# Reading a minibinder's interface with phosphoribosylglycinamide formyltransferase 1

The target was a bacterial phosphoribosylglycinamide formyltransferase 1, and the binder was a small helical protein of 63 residues.

Target sequence: MNILLLGSKCNNLYSFLKSSGNSVVFYENRIDIHSPILINIDFIVSYGYRYMIPPSIIEKFNNKIINLHISYLPWNKGADPNLWSFLEDTPKGVTIHYVNNGLDTGDIITQSEVPYKENDTLKTSYDRLCQEIERLFIENWKFIYSGKVMRKPQPSGGSYHRLKDKKIYLHLLTNGWNTSVKDIIGIAKMNG

Starting binder: MLPNQTPEHEDQAMILYFVKNYSIATVARLFNEQFGDPIPFTEENARDFIELIKSDDDDEIRE

Predicted starting complex, target first:
């Protein structure tokens, strides 16, 4: 198949998909229905992609667009899912889902819980989430592209955050992403 | 978004500006010193990113 990887370069997924006999194209910039990068693409895998996918592309690809999200949906839709899972003390994990017109609201393909460790920093938790979502994708890719998955409507509720919503909490990150997660757990539950 | 930068790098730029109260020029300089850089982080990149965060209610941006 001809696969478009939308998002930041991920050598693990790229190497896996190439070794599986696919043609793989990586792209991180905005796309629209006329973008030449879409010519002859069979399937789109979004992972860390910074922009919304236009509805016209979603319609064209009709259930051939998935997203790899580092939260346990429906919690922490949108920006900074790792950070918000601690600030609001929510379920933690990773989700593979179909892309619809909403932000991280499509039908769930599969999920995995990823408990944090007592001595985690934001960085160690983030890295563990990334390792697990990539493992989960590699394990399930053959079922996903063949259409042999049991898709589940995503439950309503959970939470959602914009990129700017963390601004008032940035002062808690005294050591950037080396900040211990114990120092921030639950701080935003009253504000959230 | 910051070109060729991770979410961690973006948060560091935000911390330098919004928490540490450095100028855009100082944010760009300190960022380059902290992370080492095969691709320079410019004042223009820092300005564009910070202005996006100050005024962005736009749902077109994921992350």
């Amino acid at each position: 198949m001809n696969i478009l990887l939308l998002g930041s370069k991920c050598n693990n997924l790229y190497s896996f998909l190439k070794s599986s006999g696919n043609s793989v194209v990586f792209y991180e910039n905005r796309i629209d229905i006329h973008s030449p990068i879409l010519i002859n693409i069979d399937f789109i895998v979004s992972y860390g992609y910074r922009y919304m996918i236009p509805p016209s592309i979603i319609e064209k690809f009709n259930n051939k667009i998935i997203n790899l999200h580092i939260s346990y949906l429906p919690w922490n839709k949108g920006a900074d899912p790792n950070l918000w899972s601690f600030l609001e003390d929510t379920p933690k994990g990773v989700t593979i889902h179909y892309v619809n017109n909403g932000l991280d609201t499509g039908d769930i393909i599969t999920q995995s819980e990823v408990p944090y460790k007592e001595n985690d920093t934001l960085k160690t938790s983030y890295d563990r989430l990334c390792q697990e979502i990539e493992r989960l994708f590699i394990e399930n890719w053959k079922f996903i592209y063949s259409g042999k998955v049991m898709r589940k409507p995503q439950p309503s509720g959970g939470s959602y955050h914009r990129l700017k919503d963390k601004k008032i909490y940035l002062h808690l990150l005294t050591n950037g992403w080396n900040t211990s997660v114990k120092d921030i757990i639950g701080i935003a539950k009253m504000n959230g | 978004m910051l070109p060729n930068q991770t979410p961690e790098h973006e948060d560091q730029a935000m911390i330098l500006y919004f928490v540490k109260n450095y100028s855009i020029a100082t944010v760009a300089r300190l960022f380059n010193e902290q992370f080492g850089d095969p691709i320079p982080f410019t004042e223009e990149n820092a300005r564009d990113f910070i202005e996006l965060i100050k005024s962005d209610d736009d749902d077109e941006i994921r992350e």

In the starting model, the binder's first helix lay against the target's Trp177, Leu170 and Leu173, with the target's Lys123, Lys166 and Lys167 adding positive charge. The binder's C-terminal tail reached along the target loop carrying Arg50, Tyr51 and Met52.

All structures and effects here came from comparing computed models of the complex, and none was measured. Each variant was built on the running best, initially the starting binder, and judged against it.

## 1. Glu10Asp + Pro40Asp

Variant Glu10Asp + Pro40Asp had far lower predicted affinity than the running best. The binder's Glu10, in the first helix, had formed a salt bridge with target Arg50, while its loop residue Pro40 had no lasting contact. The variant could not be placed reliably on the target, and the old contacts alone did not explain why.

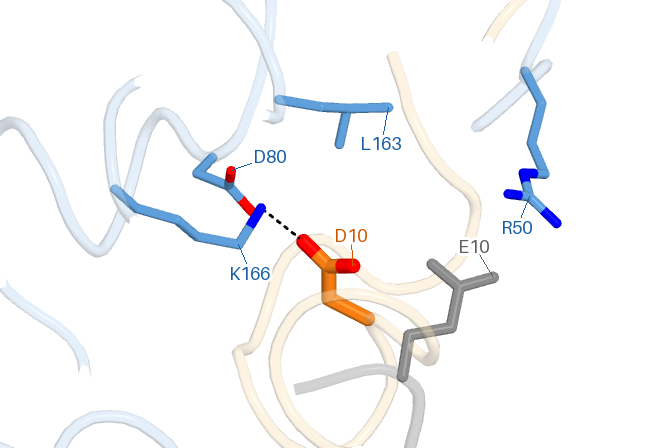
Glu10Asp, with the old side chain in gray, the new one in orange, and target Arg50, Asp80, Leu163 and Lys166 in blue. Throughout, dashed lines are the polar contacts of just the one model drawn; the discussion ignores those that don't recur across predictions.

## 2. Asp11His + Val19Ala + Arg62Ile

Asp11His + Val19Ala + Arg62Ile was predicted to destabilize the complex severely. In the binder's first helix, Asp11 had bonded to target Lys166 and Trp177, and Val19 had rested on target Leu170 and His171. In its tail, Arg62 had paired with target Asp104.

No convincing bound arrangement emerged. Alanine offers less packing surface and isoleucine cannot form a salt bridge, so several losses may have added up.

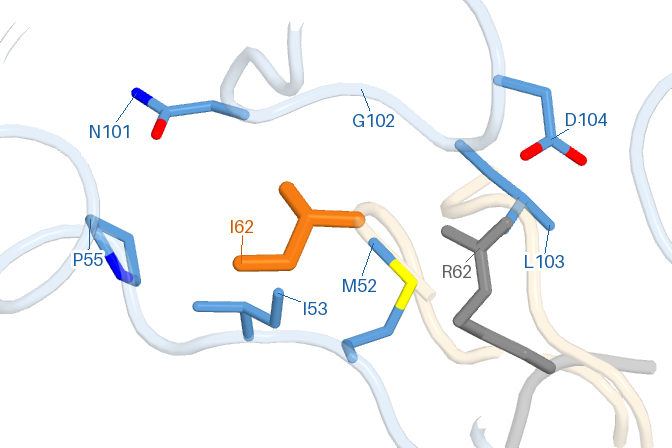
Arg62Ile, overlaid on the earlier pose, near target Met52, Leu103 and Asp104.

## 3. Asp59His + Glu63Asp

Asp59His + Glu63Asp probably made little difference to binding, according to the prediction, and was not kept. Binder Asp59 had only grazed target Met52, and histidine found no stable partner. At binder position 63, a salt bridge to target Arg50 gave way to a backbone hydrogen bond, while binder Asp58 gained packing against target Arg162. These tail positions seemed able to trade contacts at little cost.

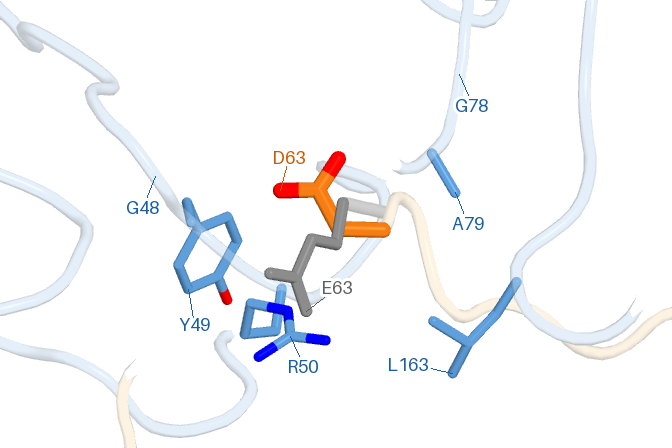
Glu63Asp beside target Gly48, Tyr49 and Arg50.

## 4. Glu10Trp + Gln12Arg + Phe18Ile

Incorporating Glu10Trp + Gln12Arg + Phe18Ile was expected to reduce affinity sharply. The binder's first helix lost both the acid that had paired with target Arg50 and the ring that had lain against target Lys167. Binder Gln12 had no regular partner, but arginine there added positive charge to a helix facing a basic surface. Any of these could explain why the model found no dependable fit.

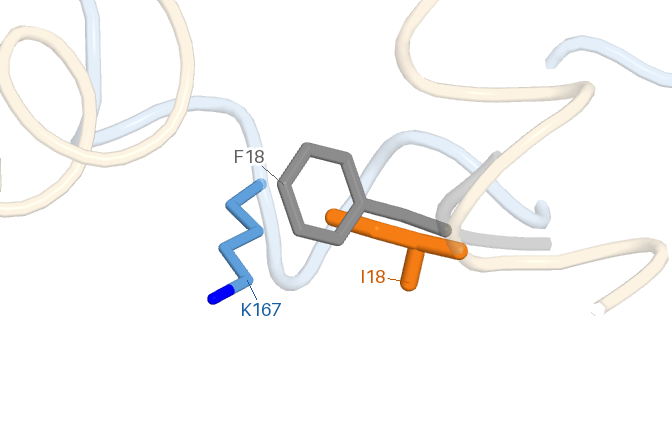
Phe18Ile, superimposed on the earlier pose, with target Lys167.

## 5. Phe18Glu + Leu52Phe + Glu60Ile

For Phe18Glu + Leu52Phe + Glu60Ile, computed affinity was far below that of the running best. Binder Glu60 had made a salt bridge to target Arg30 and a backbone hydrogen bond to target Met52, whereas Leu52, in the binder's third helix, had no steady contact. Glutamate at binder position 18 might in principle pair with target Lys167, but it gave up phenylalanine's broad packing face. The variant's placement was too uncertain to show which change mattered.

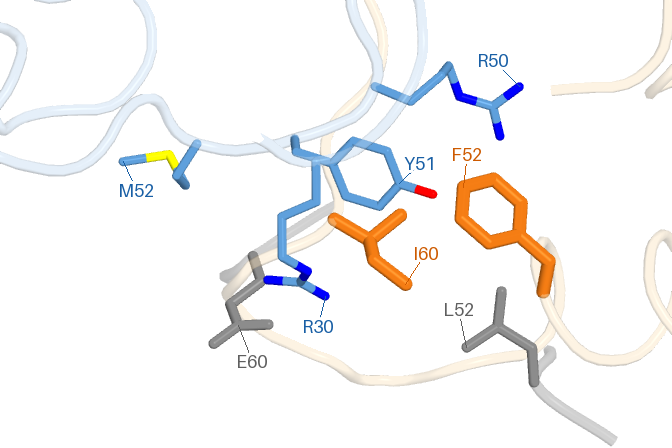
Glu60Ile and Leu52Phe, with target Arg30, Arg50, Tyr51 and Met52.

## 6. Glu8Phe + Arg62Ala

The modelled outcome of Glu8Phe + Arg62Ala was a much less stable complex, with no well-defined binding mode. Binder Glu8 had paired with target Lys123 and leaned on target Trp177. Binder Arg62 had stretched across target Arg50, Tyr51, Met52 and Leu103 and paired with target Asp104. Neither replacement carries a charge, and alanine is likely too short to reproduce arginine's packing.

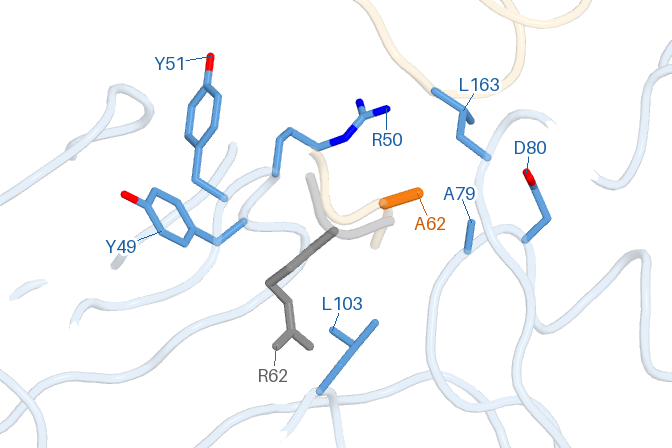
Arg62Ala, with target Tyr49, Arg50, Tyr51 and Leu103.

## 7. Asp11Arg + Phe18His + Arg62Gly

Asp11Arg + Phe18His + Arg62Gly probably impaired binding badly, judging by a prediction that could not settle the binder on the target. Arginine at binder position 11 put a positive charge where an acid had met target Lys166, and histidine offered target Lys167 a smaller, more polar ring. Glycine removed the tail side chain that had reached target Asp104. Each was a plausible cost, though none was tested alone.

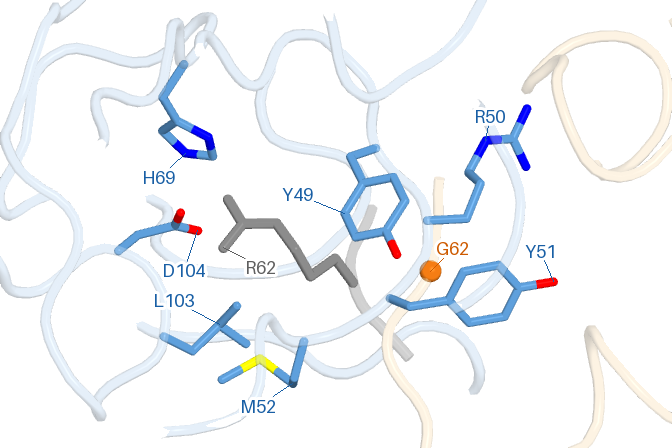
Arg62Gly, placed on the earlier pose, among target Arg50, Tyr51, Met52, Leu103 and Asp104.

## 8. Glu10Asp + Pro38Glu + Pro40Asp

Incorporating Glu10Asp + Pro38Glu + Pro40Asp was predicted to boost affinity greatly, and all three mutations passed into the new running best. Binder Asp10 kept the salt bridge to target Arg50. Elsewhere, binder Asn4 gained a backbone hydrogen bond to target Glu28, and binder Met14 gained packing against target Lys167.

Only Pro38Glu separated this design from variant 1, so it made the difference in this background. Yet neither Glu38 nor Asp40 of the binder held a steady contact with the target. Position 38 lies in the binder's second helix, and replacing a rigid proline there may have helped the fold present its binding face. Extra negative charge may also have suited the basic site.

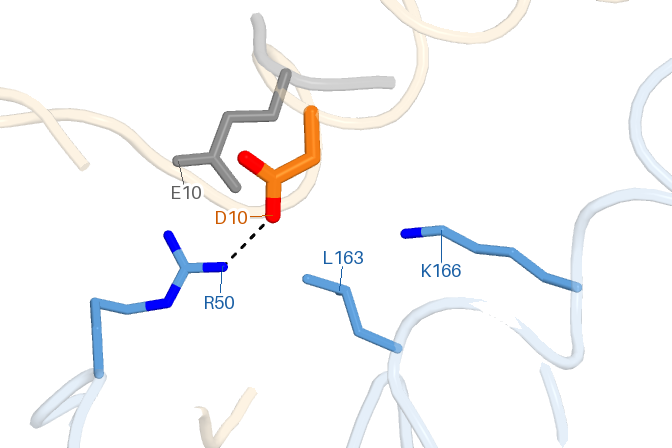
Glu10Asp alongside target Arg50, Leu163 and Lys166.

## 9. Met1Ile + Asn4Tyr + Ile15Leu

Variant Met1Ile + Asn4Tyr + Ile15Leu fell far below the new running best in predicted affinity. At the binder's N-terminus, Met1 had lain against target Arg50 and Asn4 had bonded to target Glu28. In its first helix, Ile15 had met target Leu170 and Leu173. Altered branching and a bulky new ring may have spoiled these fits, but there was no trustworthy complex to inspect.

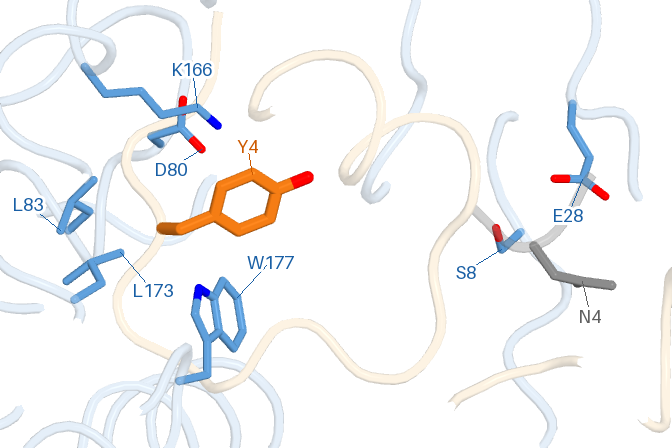
Asn4Tyr, overlaid on the earlier pose, with target residues including Ser8, Glu28 and Trp177.

## 10. Asp10Asn + Asp57Leu

Asp10Asn + Asp57Leu strongly destabilized the modelled complex, leaving the binder's position unresolved. Asparagine is about the size of aspartate but neutral, so binder position 10 could no longer form a salt bridge with target Arg50. Binder Asp57, in the tail, had no persistent contact. That made the lost bridge the likelier cause, although removing negative charge from the tail could also have hurt.

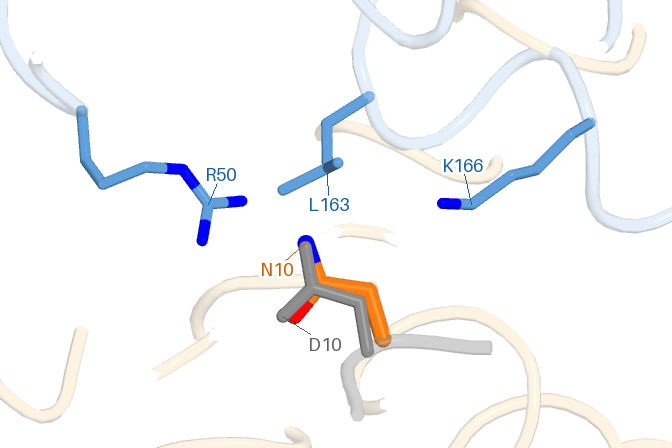
Asp10Asn, set on the earlier pose, near target Arg50, Leu163 and Lys166.

## 11. Met1Gln + Asp10Tyr

Met1Gln + Asp10Tyr probably weakened binding a great deal, by the model's estimate. Both binder residues had engaged target Arg50, Met1 through packing and Asp10 through charge. A polar amide and a large neutral ring were presumably poor substitutes, and no credible docking remained.

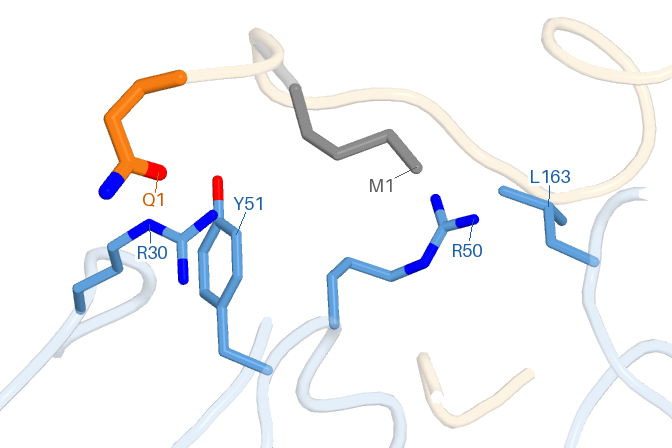
Met1Gln, superimposed on the earlier pose, with target Arg30, Arg50 and Tyr51.

## 12. Pro7Ile + Phe18Tyr

Incorporating Pro7Ile + Phe18Tyr was expected to cut affinity steeply. Binder Pro7, early in the first helix, had sat against target Trp177, and binder Phe18 against target Lys167. Proline rings often stack well on tryptophan, which isoleucine may not have matched, while tyrosine added a hydroxyl that needed room and a polar partner. Without a reliable bound structure, both explanations stayed tentative.

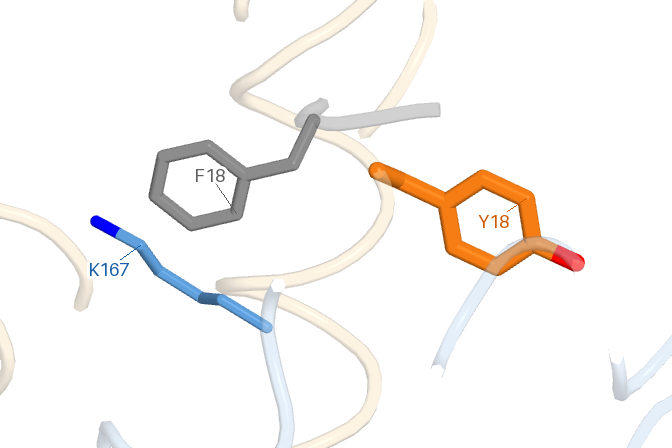
Phe18Tyr, placed on the earlier pose, beside target Lys167.

## 13. Pro3Phe + Glu60Ser + Glu63Asp

With Pro3Phe + Glu60Ser + Glu63Asp, predicted affinity was much lower than for the running best, and no clear binding mode appeared. Binder Pro3 had only brushed target Glu28, and binder Glu63 had skimmed the target loops around Gly48 and Ala79. The most evident loss was binder Glu60's salt bridge to target Arg30. Glu63Asp had been tolerated in variant 3, which pointed loosely toward the other two mutations.

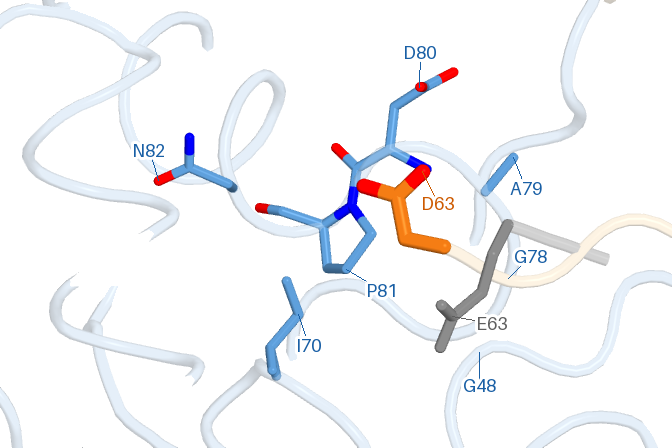
Glu63Asp near target Gly48, Gly78, Ala79 and Asp80.

## 14. Pro7Val + Met14Glu

The computed outcome of Pro7Val + Met14Glu was a greatly destabilized complex with no settled geometry. Binder Met14 had nestled among target Lys166, Lys167 and Leu170. An acid might look attractive beside lysines, but their long hydrocarbon stems and the leucine may favor a nonpolar neighbor. Valine also removed the binder's proline ring from target Trp177, so the cause could not be narrowed to one mutation.

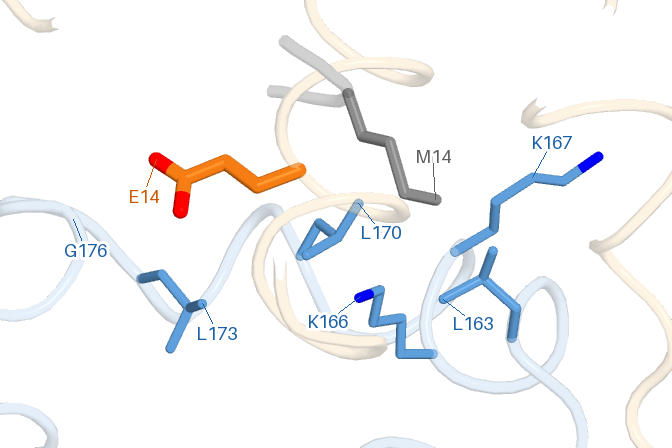
Met14Glu, overlaid on the earlier pose, among target Lys166, Lys167 and Leu170.

## 15. Asp11Thr + Glu63Gln

Asp11Thr + Glu63Gln probably improved binding, according to the prediction, and both mutations joined the running best. Binder Asp11 had formed a salt bridge with target Lys166 but also sat close to the like charge of target Asp80. Threonine gave up the bridge and escaped that repulsion, while keeping the hydrogen bond and packing with target Trp177. Binder Gln63 made only glancing contacts, though it too removed an acid near target Asp80.

Binder Asp10 and Phe49 gained packing on target Leu163, and binder Asp58 on target Lys164, while binder Ile53 lost touch with target Lys167. Relief of repulsion was a reasonable explanation, with the credit undivided between the two mutations.

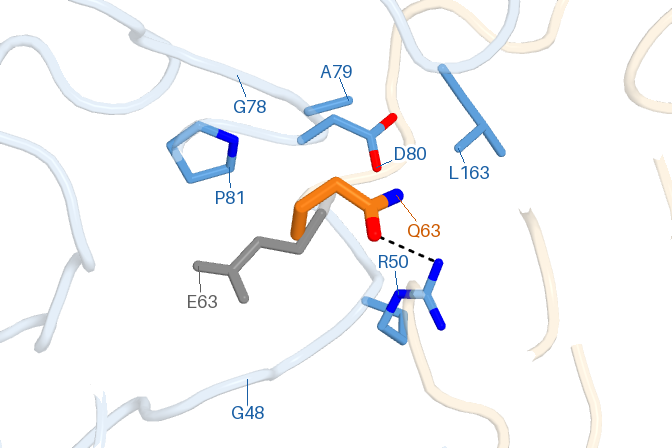
Glu63Gln, with target Arg50, Gly78, Ala79, Asp80 and Pro81.

## 16. Thr6Tyr + Asp59Trp

Incorporating Thr6Tyr + Asp59Trp was predicted to reduce affinity heavily. Binder Thr6, in the N-terminal loop, had lightly touched target Arg50, whereas tyrosine leaned on target Ser8. Binder Asp59 had rested against target Arg162, but tryptophan merely grazed target Arg50 and Met52.

The binder shifted, and its Met1 and Gln5 lost their contacts with target Arg50, as did its Asn4 with target Glu28. The large rings apparently disturbed more than they added.

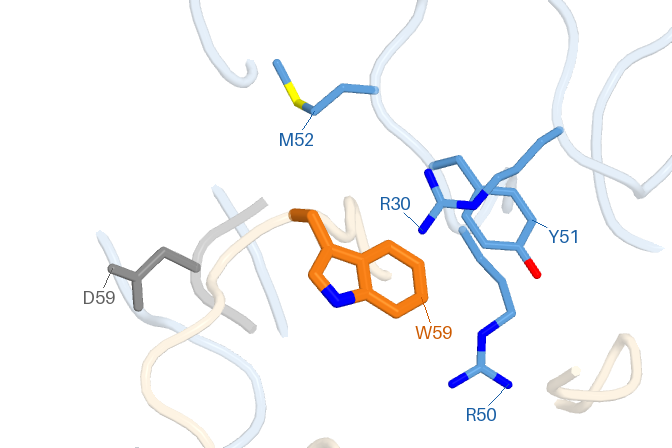
Asp59Trp, with the old binder laid onto the new pose, near target Arg30, Arg50, Tyr51 and Met52.

## 17. Val19Leu + Ile61Phe

Variant Val19Leu + Ile61Phe had far lower computed affinity than the running best. Binder Val19 had fitted against target Leu170 and His171, and binder Ile61 against target Tyr51. Both replacements were still hydrophobic but larger, so crowding may explain why the variant could not be docked with confidence.

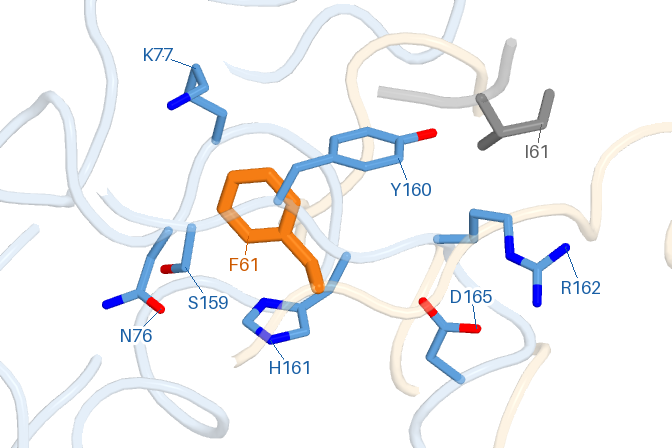
Ile61Phe, set on the earlier pose, with target residues including Tyr160, His161 and Arg162.

## The best design and what the target favors

The overall best was variant 15, carrying Glu10Asp + Asp11Thr + Pro38Glu + Pro40Asp + Glu63Gln. Its interface was modelled with confidence, and its predicted binding was far better than the starting binder's.

Final binder: MLPNQTPEHDTQAMILYFVKNYSIATVARLFNEQFGDEIDFTEENARDFIELIKSDDDDEIRQ

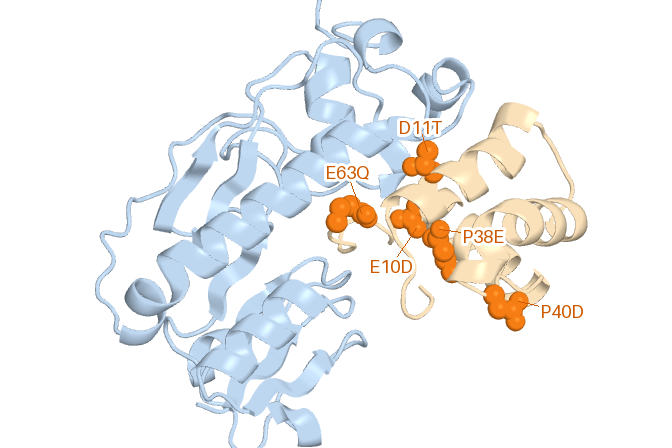
The whole final complex, with the target in pale blue, the binder in pale orange and the side chains that differ from the start as orange spheres.

The predictions favored a first helix that combined close packing with well-placed acids. The binder's Pro7 and Glu8 covered target Trp177, and its nonpolar Met14, Ile15, Phe18 and Val19 lined the target surface from Lys166 to His171. Acids at binder positions 8 and 10 met target Lys123 and Arg50. Binder position 11, near target Asp80, appeared best served by a small, neutral hydrogen-bonding residue.

In the tail, the favored binder kept Ile61 against target Tyr51, and Arg62 bonded to target Arg50, Asn67 and Asp104. Its Phe49 and Ile53 covered target Leu163, and its Asp56 paired with target Lys164. Away from the contacts, glutamate was preferred to proline at binder position 38.

The predictions disfavored variants that removed the binder's acid at position 10, replaced its Pro7, Phe18 or Arg62, put a charge at its position 14, or enlarged side chains that already fitted. Because these mutations came in groups, each warning reflects a pattern among variants and is less certain for any single residue.